Substitutions in a minibinder against a YdhG-like protein

The target is a YdhG-like domain-containing protein from Alphaproteobacteria.

Target sequence: MAEAIGTFDQIVALAPRHEAVLRALRALALALHPGLVEVSRPGDRAVSWGWGSKKLSEAYACALPYRDHVNLAFYRGADLLDPEGLLRGTGKAMRHVPLTAPEQVDAPAIRALLVAAREERRHALRLDAATA

Starting binder, a 91-residue minibinder: DILAEYEAAVEEVEDEDRRRTLERFLRSPLSRRQLRELIARRRSPDEDEAEEMTLAALELGMIFEALAEGELTPAQFEEATDELFREVGLA

Computed backbone of the complex, before any changes:
């Protein structure tokens, strides 16, 4: 696809007031999944994290910066346990968490959602732990 | 170009009924107008609208994938896409 695949820094440049949140999310995702595949799409104003580069089938999360917040979105968020009620959204599959400060990224519930999303997609793609 | 992405993905769907359902959706003048509006409104100067349309576009992709993978029937796909466009005012 010739859509403008770019860099994480380009996504930050589109929303510089959210740099701290975006970098905190990226750092957390990498800490939880060092081998993740990150795809930055400036045309979509989004960065995604997944087991491969296919957005719809292989990504499990993305960050969507807006004027006043960043949505941490989960492509199959409706399948995720959310005991603290952080997830928003009314679609069949997608859910998201609005974030306004990097400290929110440190919440154990955010970590748990990312791990659950990672594992949901790993199982769906039939990847075993040896390929993580 | 979301339309080009969908058209390329349809070619990879092996099940004939599901592939034809997706092709019919993408060739429909109504669906194409709805898709063009959705794409355009992701760049709305109204940020609430832009956020809503961006999330709707991602959800549409998930509905498309669910049909392609056999998680939805053609009737369920049509209902889900109709509901999605109705929810965002593009019915």

Every structure and binding outcome described here is computed rather than measured.

Candidate 1. According to the structural model, E47K+L58R+E59Q sharply decreases binding. In the starting binder, which is the first template, all three positions lie on helix 4. E47 hydrogen-bonds to the backbone of target R67, L58 rests against target L64 and M94, and E59 hydrogen-bonds to the backbone of the target's K92–M94 loop. The variant cannot be placed reliably. A positive charge beside an arginine, another on a hydrophobic patch and a weaker hydrogen-bond acceptor could each contribute. The template stays.

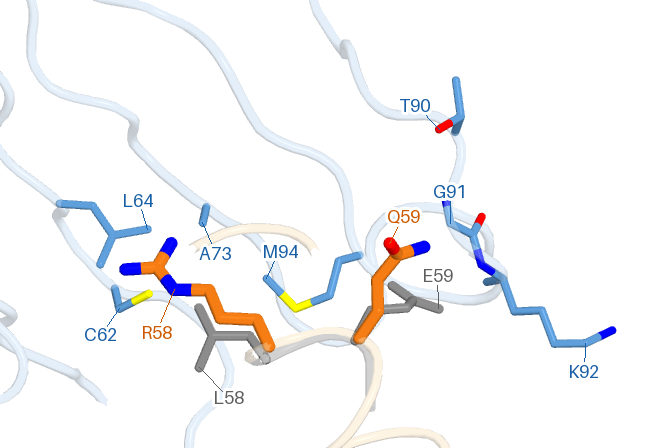
E59Q and L58R laid onto the earlier pose near target L64, K92 and M94, with old side chains gray, new ones orange and target residues blue. Dashes in these pictures mark polar contacts in a single prediction; the discussion ignores those that don't recur across predictions.

Candidate 2. The E51M+L58M variant's predicted grip is looser than before. Binder E51 hydrogen-bonds to target H69 and N71, whereas methionine only lies against target Y66 and H69. M58 keeps target M94 but loses L64, and the binder's E5 and E69 lose their salt bridges to target K55 and R76. Flexible methionines seem to return less than they give up, and neither is kept.

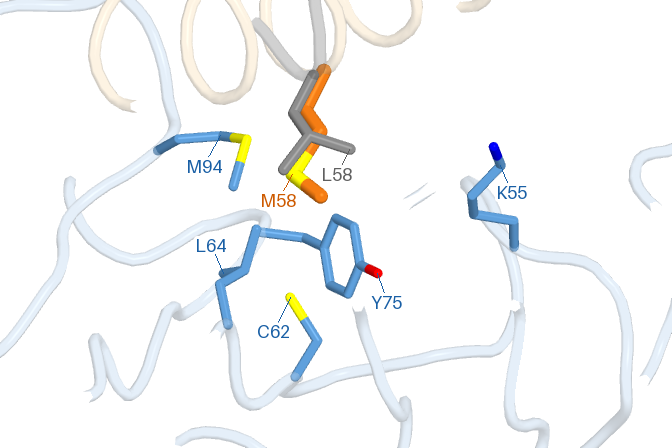
L58M beside target K55, L64, Y75 and M94.

Candidate 3. Introducing E59K+M62L greatly decreases predicted affinity, and no dependable pose emerges. The template's M62 nestles among target Y75, R76, A93 and M94, where branched leucine may fit differently. The likelier problem is K59, since lysine's side chain cannot accept hydrogen bonds from the backbone of the target's K92–M94 loop. The template is unchanged.

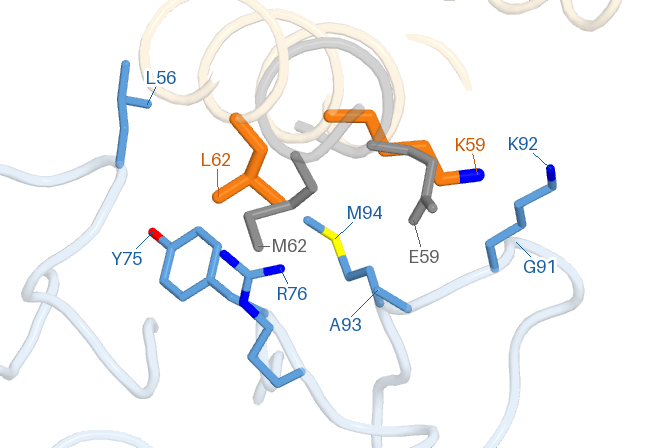
M62L and E59K near target Y75, R76 and the G91–M94 loop.

Candidate 4. As a result of E59Q+E87Q, much predicted affinity is lost, and the model settles on no binding arrangement. Binder E87, on helix 5, only grazes target T90, so suspicion falls on position 59. Glutamine is about glutamate's size but neutral, which suggests that the target loop needs the carboxylate itself. Both substitutions are dropped.

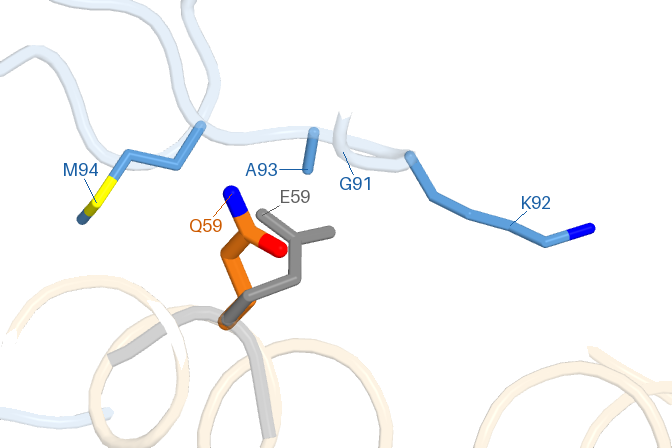
E59Q at target G91, K92, A93 and M94.

Candidate 5. In silico, R42K+E47R+E51L should lower affinity severely, with no trustworthy pose. Binder R42, on helix 3, pairs with target D44, and lysine preserves that charge. The other changes are harsher: R47 would bring a positive charge up to target R67, and L51 cannot make glutamate's hydrogen bonds to target H69 and N71. The template stays.

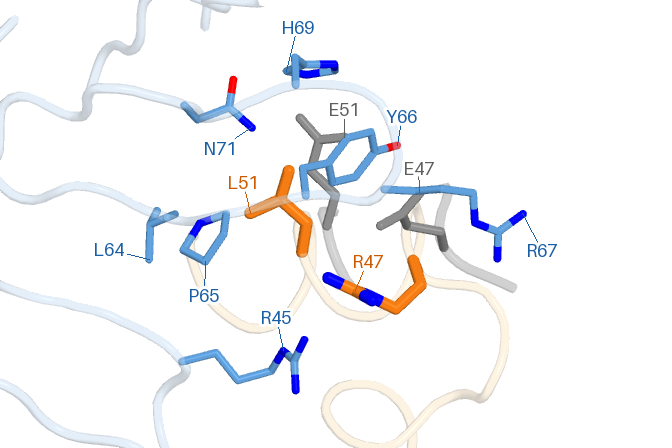
E51L and E47R near target Y66, R67, H69 and N71.

Candidate 6. According to the structural model, R43K+E59H+E71P strongly decreases binding and leaves the binder's placement uncertain. Binder R43 merely brushes target G43, and E71 sits in a loop with no lasting target contact. Proline could distort that loop, but removing the E59 carboxylate is the feature shared with candidates 1, 3 and 4. Nothing carries forward.

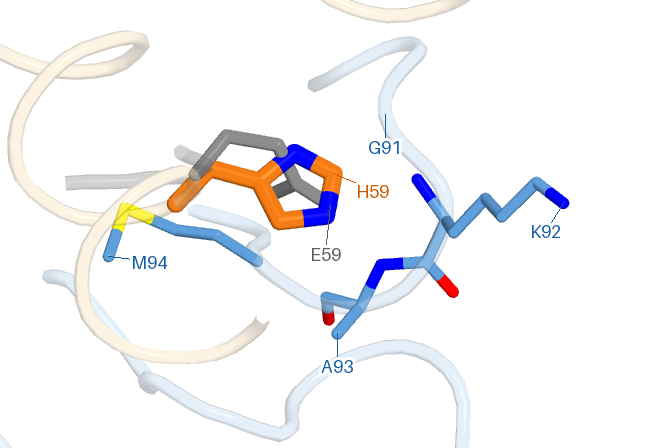
E59H at the target's G91–M94 loop.

Candidate 7. The L55Y+L58Y variant's modelled grip is tighter than before. On helix 4, L55 hardly reaches the target, while Y55 lies against target L64, M94 and H96 and hydrogen-bonds to N71. Y58 retains target L64 and M94 and adds K55, L56 and Y75. Binder M62 trades target A93 for L56. The larger rings apparently cover enough partly hydrophobic surface to outweigh the lost salt bridges from binder E5 and R42. This becomes the template.

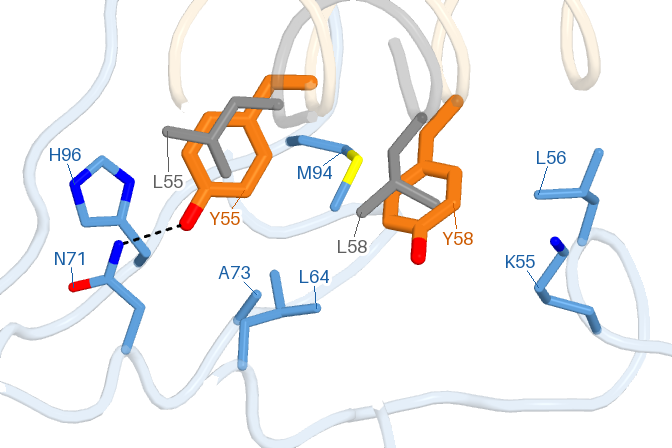
L58Y and L55Y among target K55, L56, L64, N71, M94 and H96.

Candidate 8. Introducing E69Q+A75E leaves predicted affinity about unchanged. Neither binder position holds the target in the current template. Q69, on helix 4, just reaches target S57, and E75, on helix 5, stays clear. Binder Y58 loses its contact with target L56 at no evident cost. The template is retained.

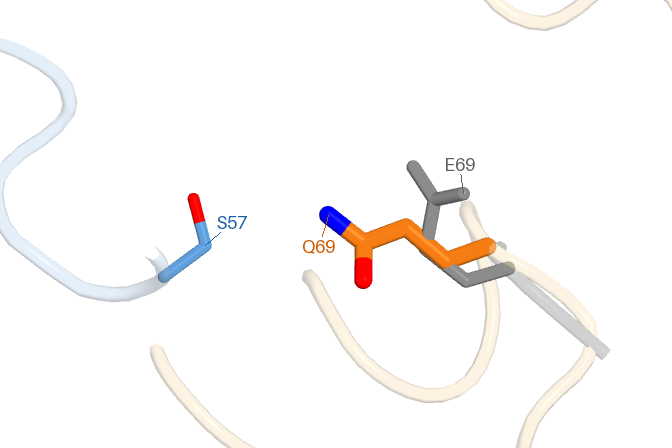
E69Q beside target S57.

Candidate 9. As a result of A50L+A68G+E69Q, a great deal of predicted affinity is lost, along with any reliable pose. None of these helix 4 residues consistently touches the target, so contacts do not explain the result. Since candidate 8 tolerates E69Q, a bulkier residue at 50 or a helix-weakening glycine at 68 may be disturbing the binder itself. The set is discarded.

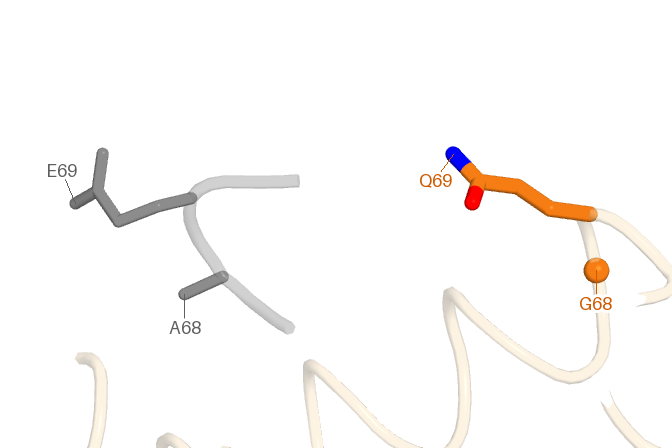
E69Q and A68G laid onto the earlier pose, with no target residue near enough to draw.

Candidate 10. In silico, E5L+E47K+E51R should lower affinity drastically, and no convincing complex forms. Binder E5, on helix 1, is marginal, but E47 forms a salt bridge with target R67 and E51 hydrogen-bonds to target H69 and N71. Reversing both charges probably turns attraction around R67 into repulsion. The template stays.

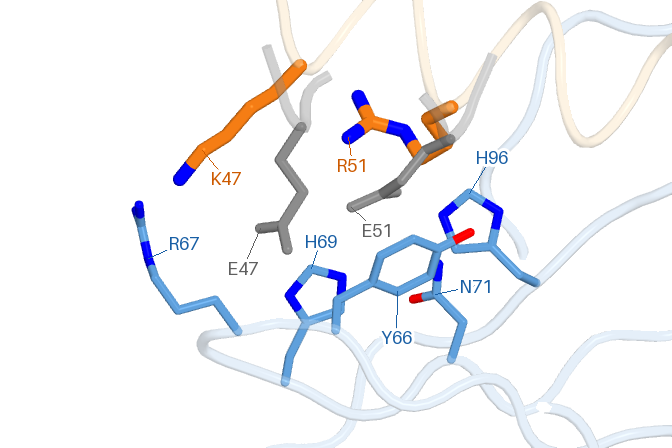
E47K and E51R near target Y66, R67, H69 and N71.

Candidate 11. According to the structural model, R20E+R42K+E69Q increases binding. Binder position 20, on helix 2, is away from the target with either residue. K42 gives up arginine's faint contact with target D44, and Q69 skims target S57. These contacts do not account for the gain, and no single substitution can be credited. All three enter the template.

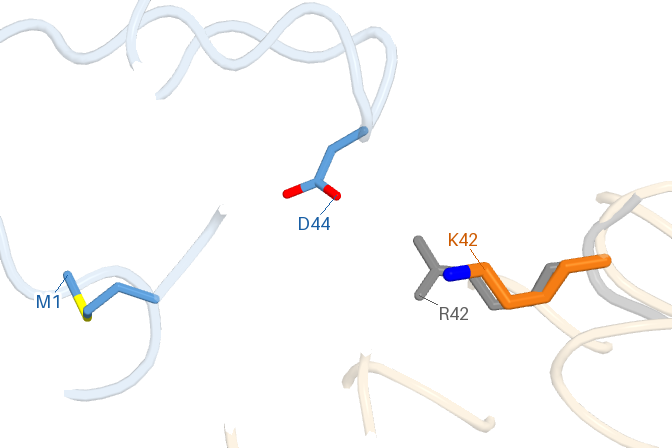
R42K near target M1 and D44.

Candidate 12. The I2L+L72I variant's computed grip is hardly tighter or looser than before. These swaps between isomers, in the binder's first helix and a loop, involve no persistent target contact. Binder E47 loses its salt bridge to target R67, apparently with little consequence. Neither is adopted.

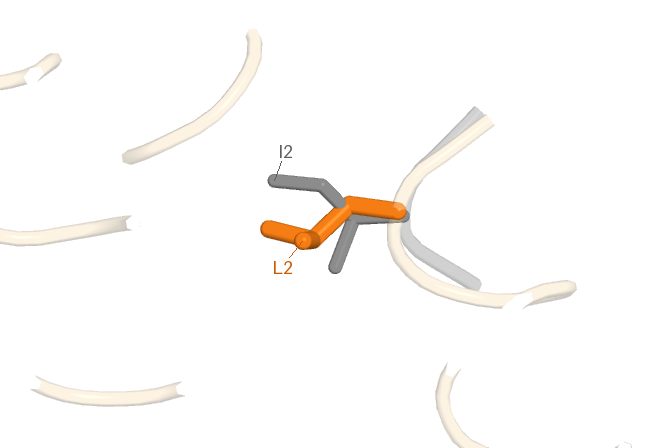
I2L, with no target residue near enough to draw.

Candidate 13. Introducing E51Y+E87H increases predicted affinity. Y51 gives up glutamate's hydrogen bonds to target H69 and N71, spreads across target R45, L64, P65 and Y66, and hydrogen-bonds to the R45 backbone. The pose shifts: binder K42 pairs with target D44, binder E47 moves from target R67 to R17, and binder D48 meets target Y66. H87 only grazes target T90, so the tyrosine, offering both a broad ring and a hydroxyl, is the likelier cause. Both join the template.

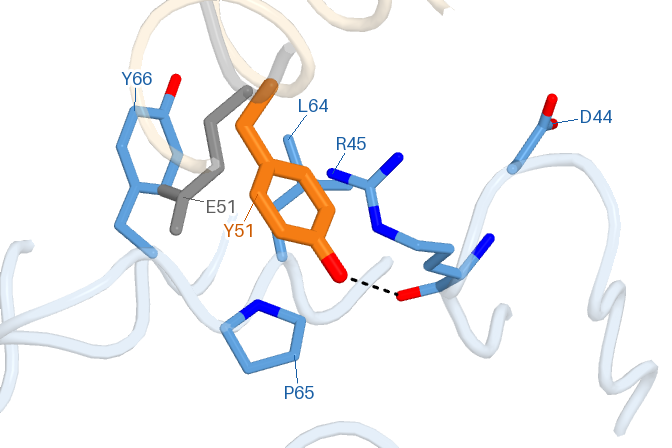
E51Y, with the old binder laid onto the new pose, near target R45, L64, P65 and Y66.

Candidate 14. As a result of M62F+E65F, predicted affinity is lost. On helix 4, F62 keeps target R76 and A93 but loses methionine's contacts with L56 and Y75. F65 replaces a salt bridge to target R76 with a glancing touch. Rigid rings seem less suited here than a flexible chain and an acid. The template stays.

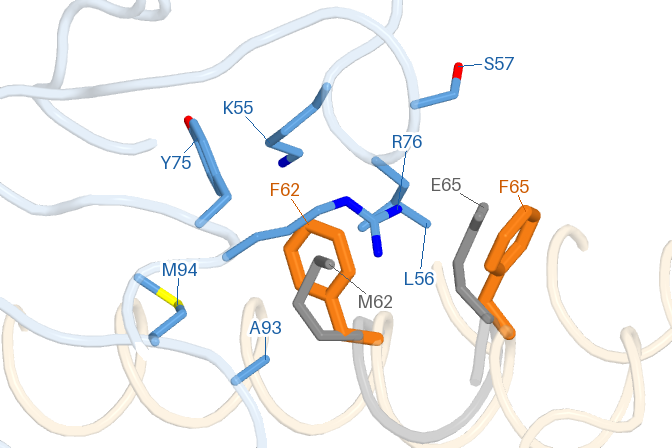
M62F and E65F near target L56, Y75, R76 and A93.

Candidate 15. In silico, D48Q+Y58L should lower affinity substantially. Binder D48, on helix 4, touches target Y66 and holds R67 through a salt bridge and a backbone hydrogen bond, while neutral Q48 disengages. L58 keeps target K55, Y75 and M94 but loses C62 and the tyrosine's hydrogen bond to D44. Binder Y51 and E52 also lose hydrogen bonds, suggesting that the damage spreads along the helix. Neither substitution is kept.

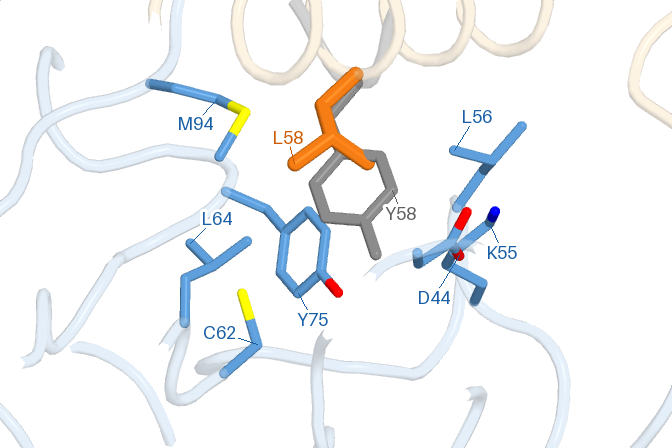
Y58L among target D44, K55, C62, Y75 and M94.

Candidate 16. According to the structural model, D46P+Y55W decreases binding steeply, leaving no credible pose. Proline removes the salt bridge from binder D46 to target R67 and constrains the loop before helix 4. Tryptophan lacks the hydroxyl with which Y55 can hydrogen-bond to target H96, and may be too large beside target L64 and M94. Either could be responsible, and the template stays.

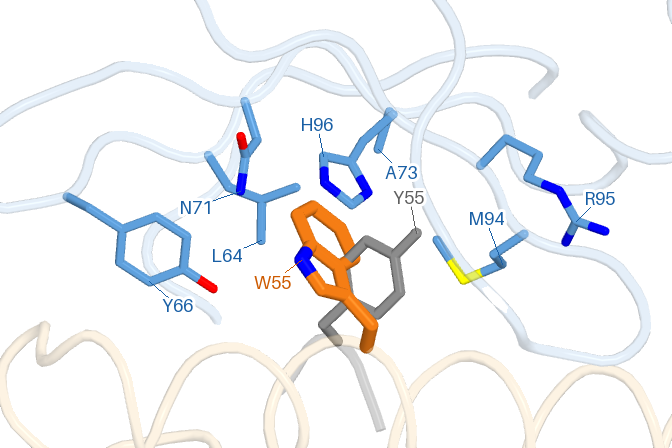
Y55W near target L64, N71, M94 and H96.

Candidate 17. The Y51E+Y58D variant's predicted grip is far looser than before. The pose shifts as E51 recovers its hydrogen bonds to target H69 and N71, and binder K42 and E47 lose their salt bridges to target D44 and R17. D58 pairs with target K55 and touches L56 and M94, but loses D44, C62 and Y75. The new polar contacts appear to be poor compensation for the aromatic rings, so the template keeps its tyrosines.

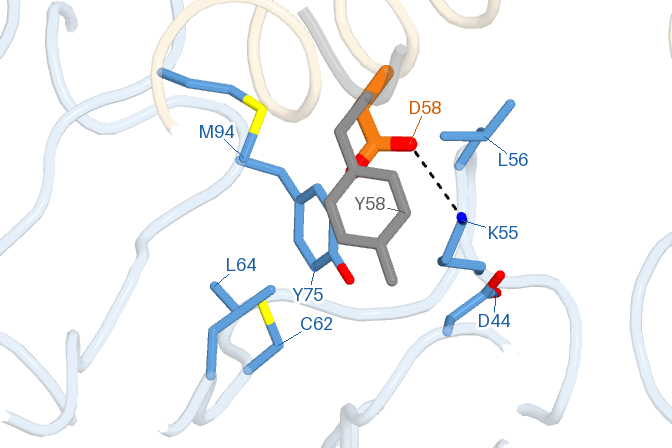
Y58D among target D44, K55, L56, Y75 and M94.

Candidate 18. Introducing E52M+M62E greatly decreases predicted affinity, and the binder finds no dependable position. On helix 4, M52 gives up glutamate's hydrogen bond to target Y66. E62 would put a charge against target L56, Y75 and A93, a cost that nearby R76 may not offset. Both are dropped.

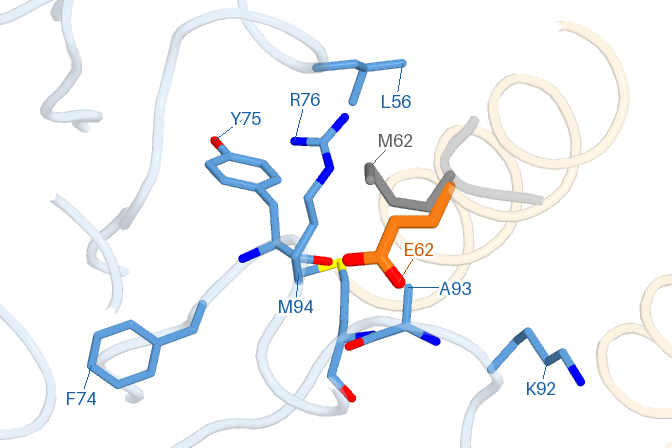
M62E laid onto the earlier pose near target L56, Y75, R76 and A93.

The best design overall is candidate 13, carrying R20E+R42K+E51Y+L55Y+L58Y+E69Q+E87H. It is predicted to bind far better than the starting binder, with a confidently modelled interface.

Final sequence: DILAEYEAAVEEVEDEDRRETLERFLRSPLSRRQLRELIARKRSPDEDEAYEMTYAAYELGMIFEALAQGELTPAQFEEATDELFRHVGLA

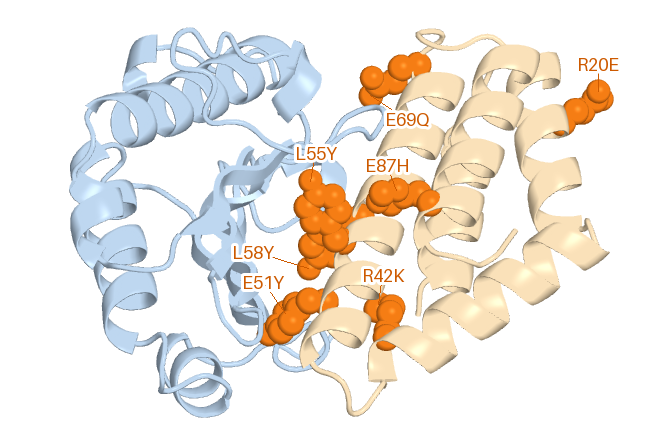
The whole final complex, with the target pale blue, the binder pale orange and side chains that differ from the start as orange spheres.

The predictions favor an interface carried by binder helix 4, with tyrosines at 51, 55 and 58. Their rings cover the target surface around L64, Y66, Y75 and M94, and they hydrogen-bond to the target's R45 backbone, H96 and D44, respectively. Position 59 appears to need glutamate for the backbone of the target's K92–M94 loop, and position 62 a flexible hydrophobic methionine beside target L56 and Y75.

Around this core, the predictions favor acids on the binder: D46 and D48 for target R67, E47 for R17, E52 for Y66 and E65 for R76. Binder K42 complements target D44. The changes to avoid are replacing E59, placing positive charges at 47 or 51, shrinking Y58 and putting a charge at 58 or 62. Extra bulk at 55 or 62 beyond tyrosine and methionine, and proline or glycine in or next to helix 4, also accompany predicted losses. Because every candidate combines substitutions, each of these preferences remains an inference.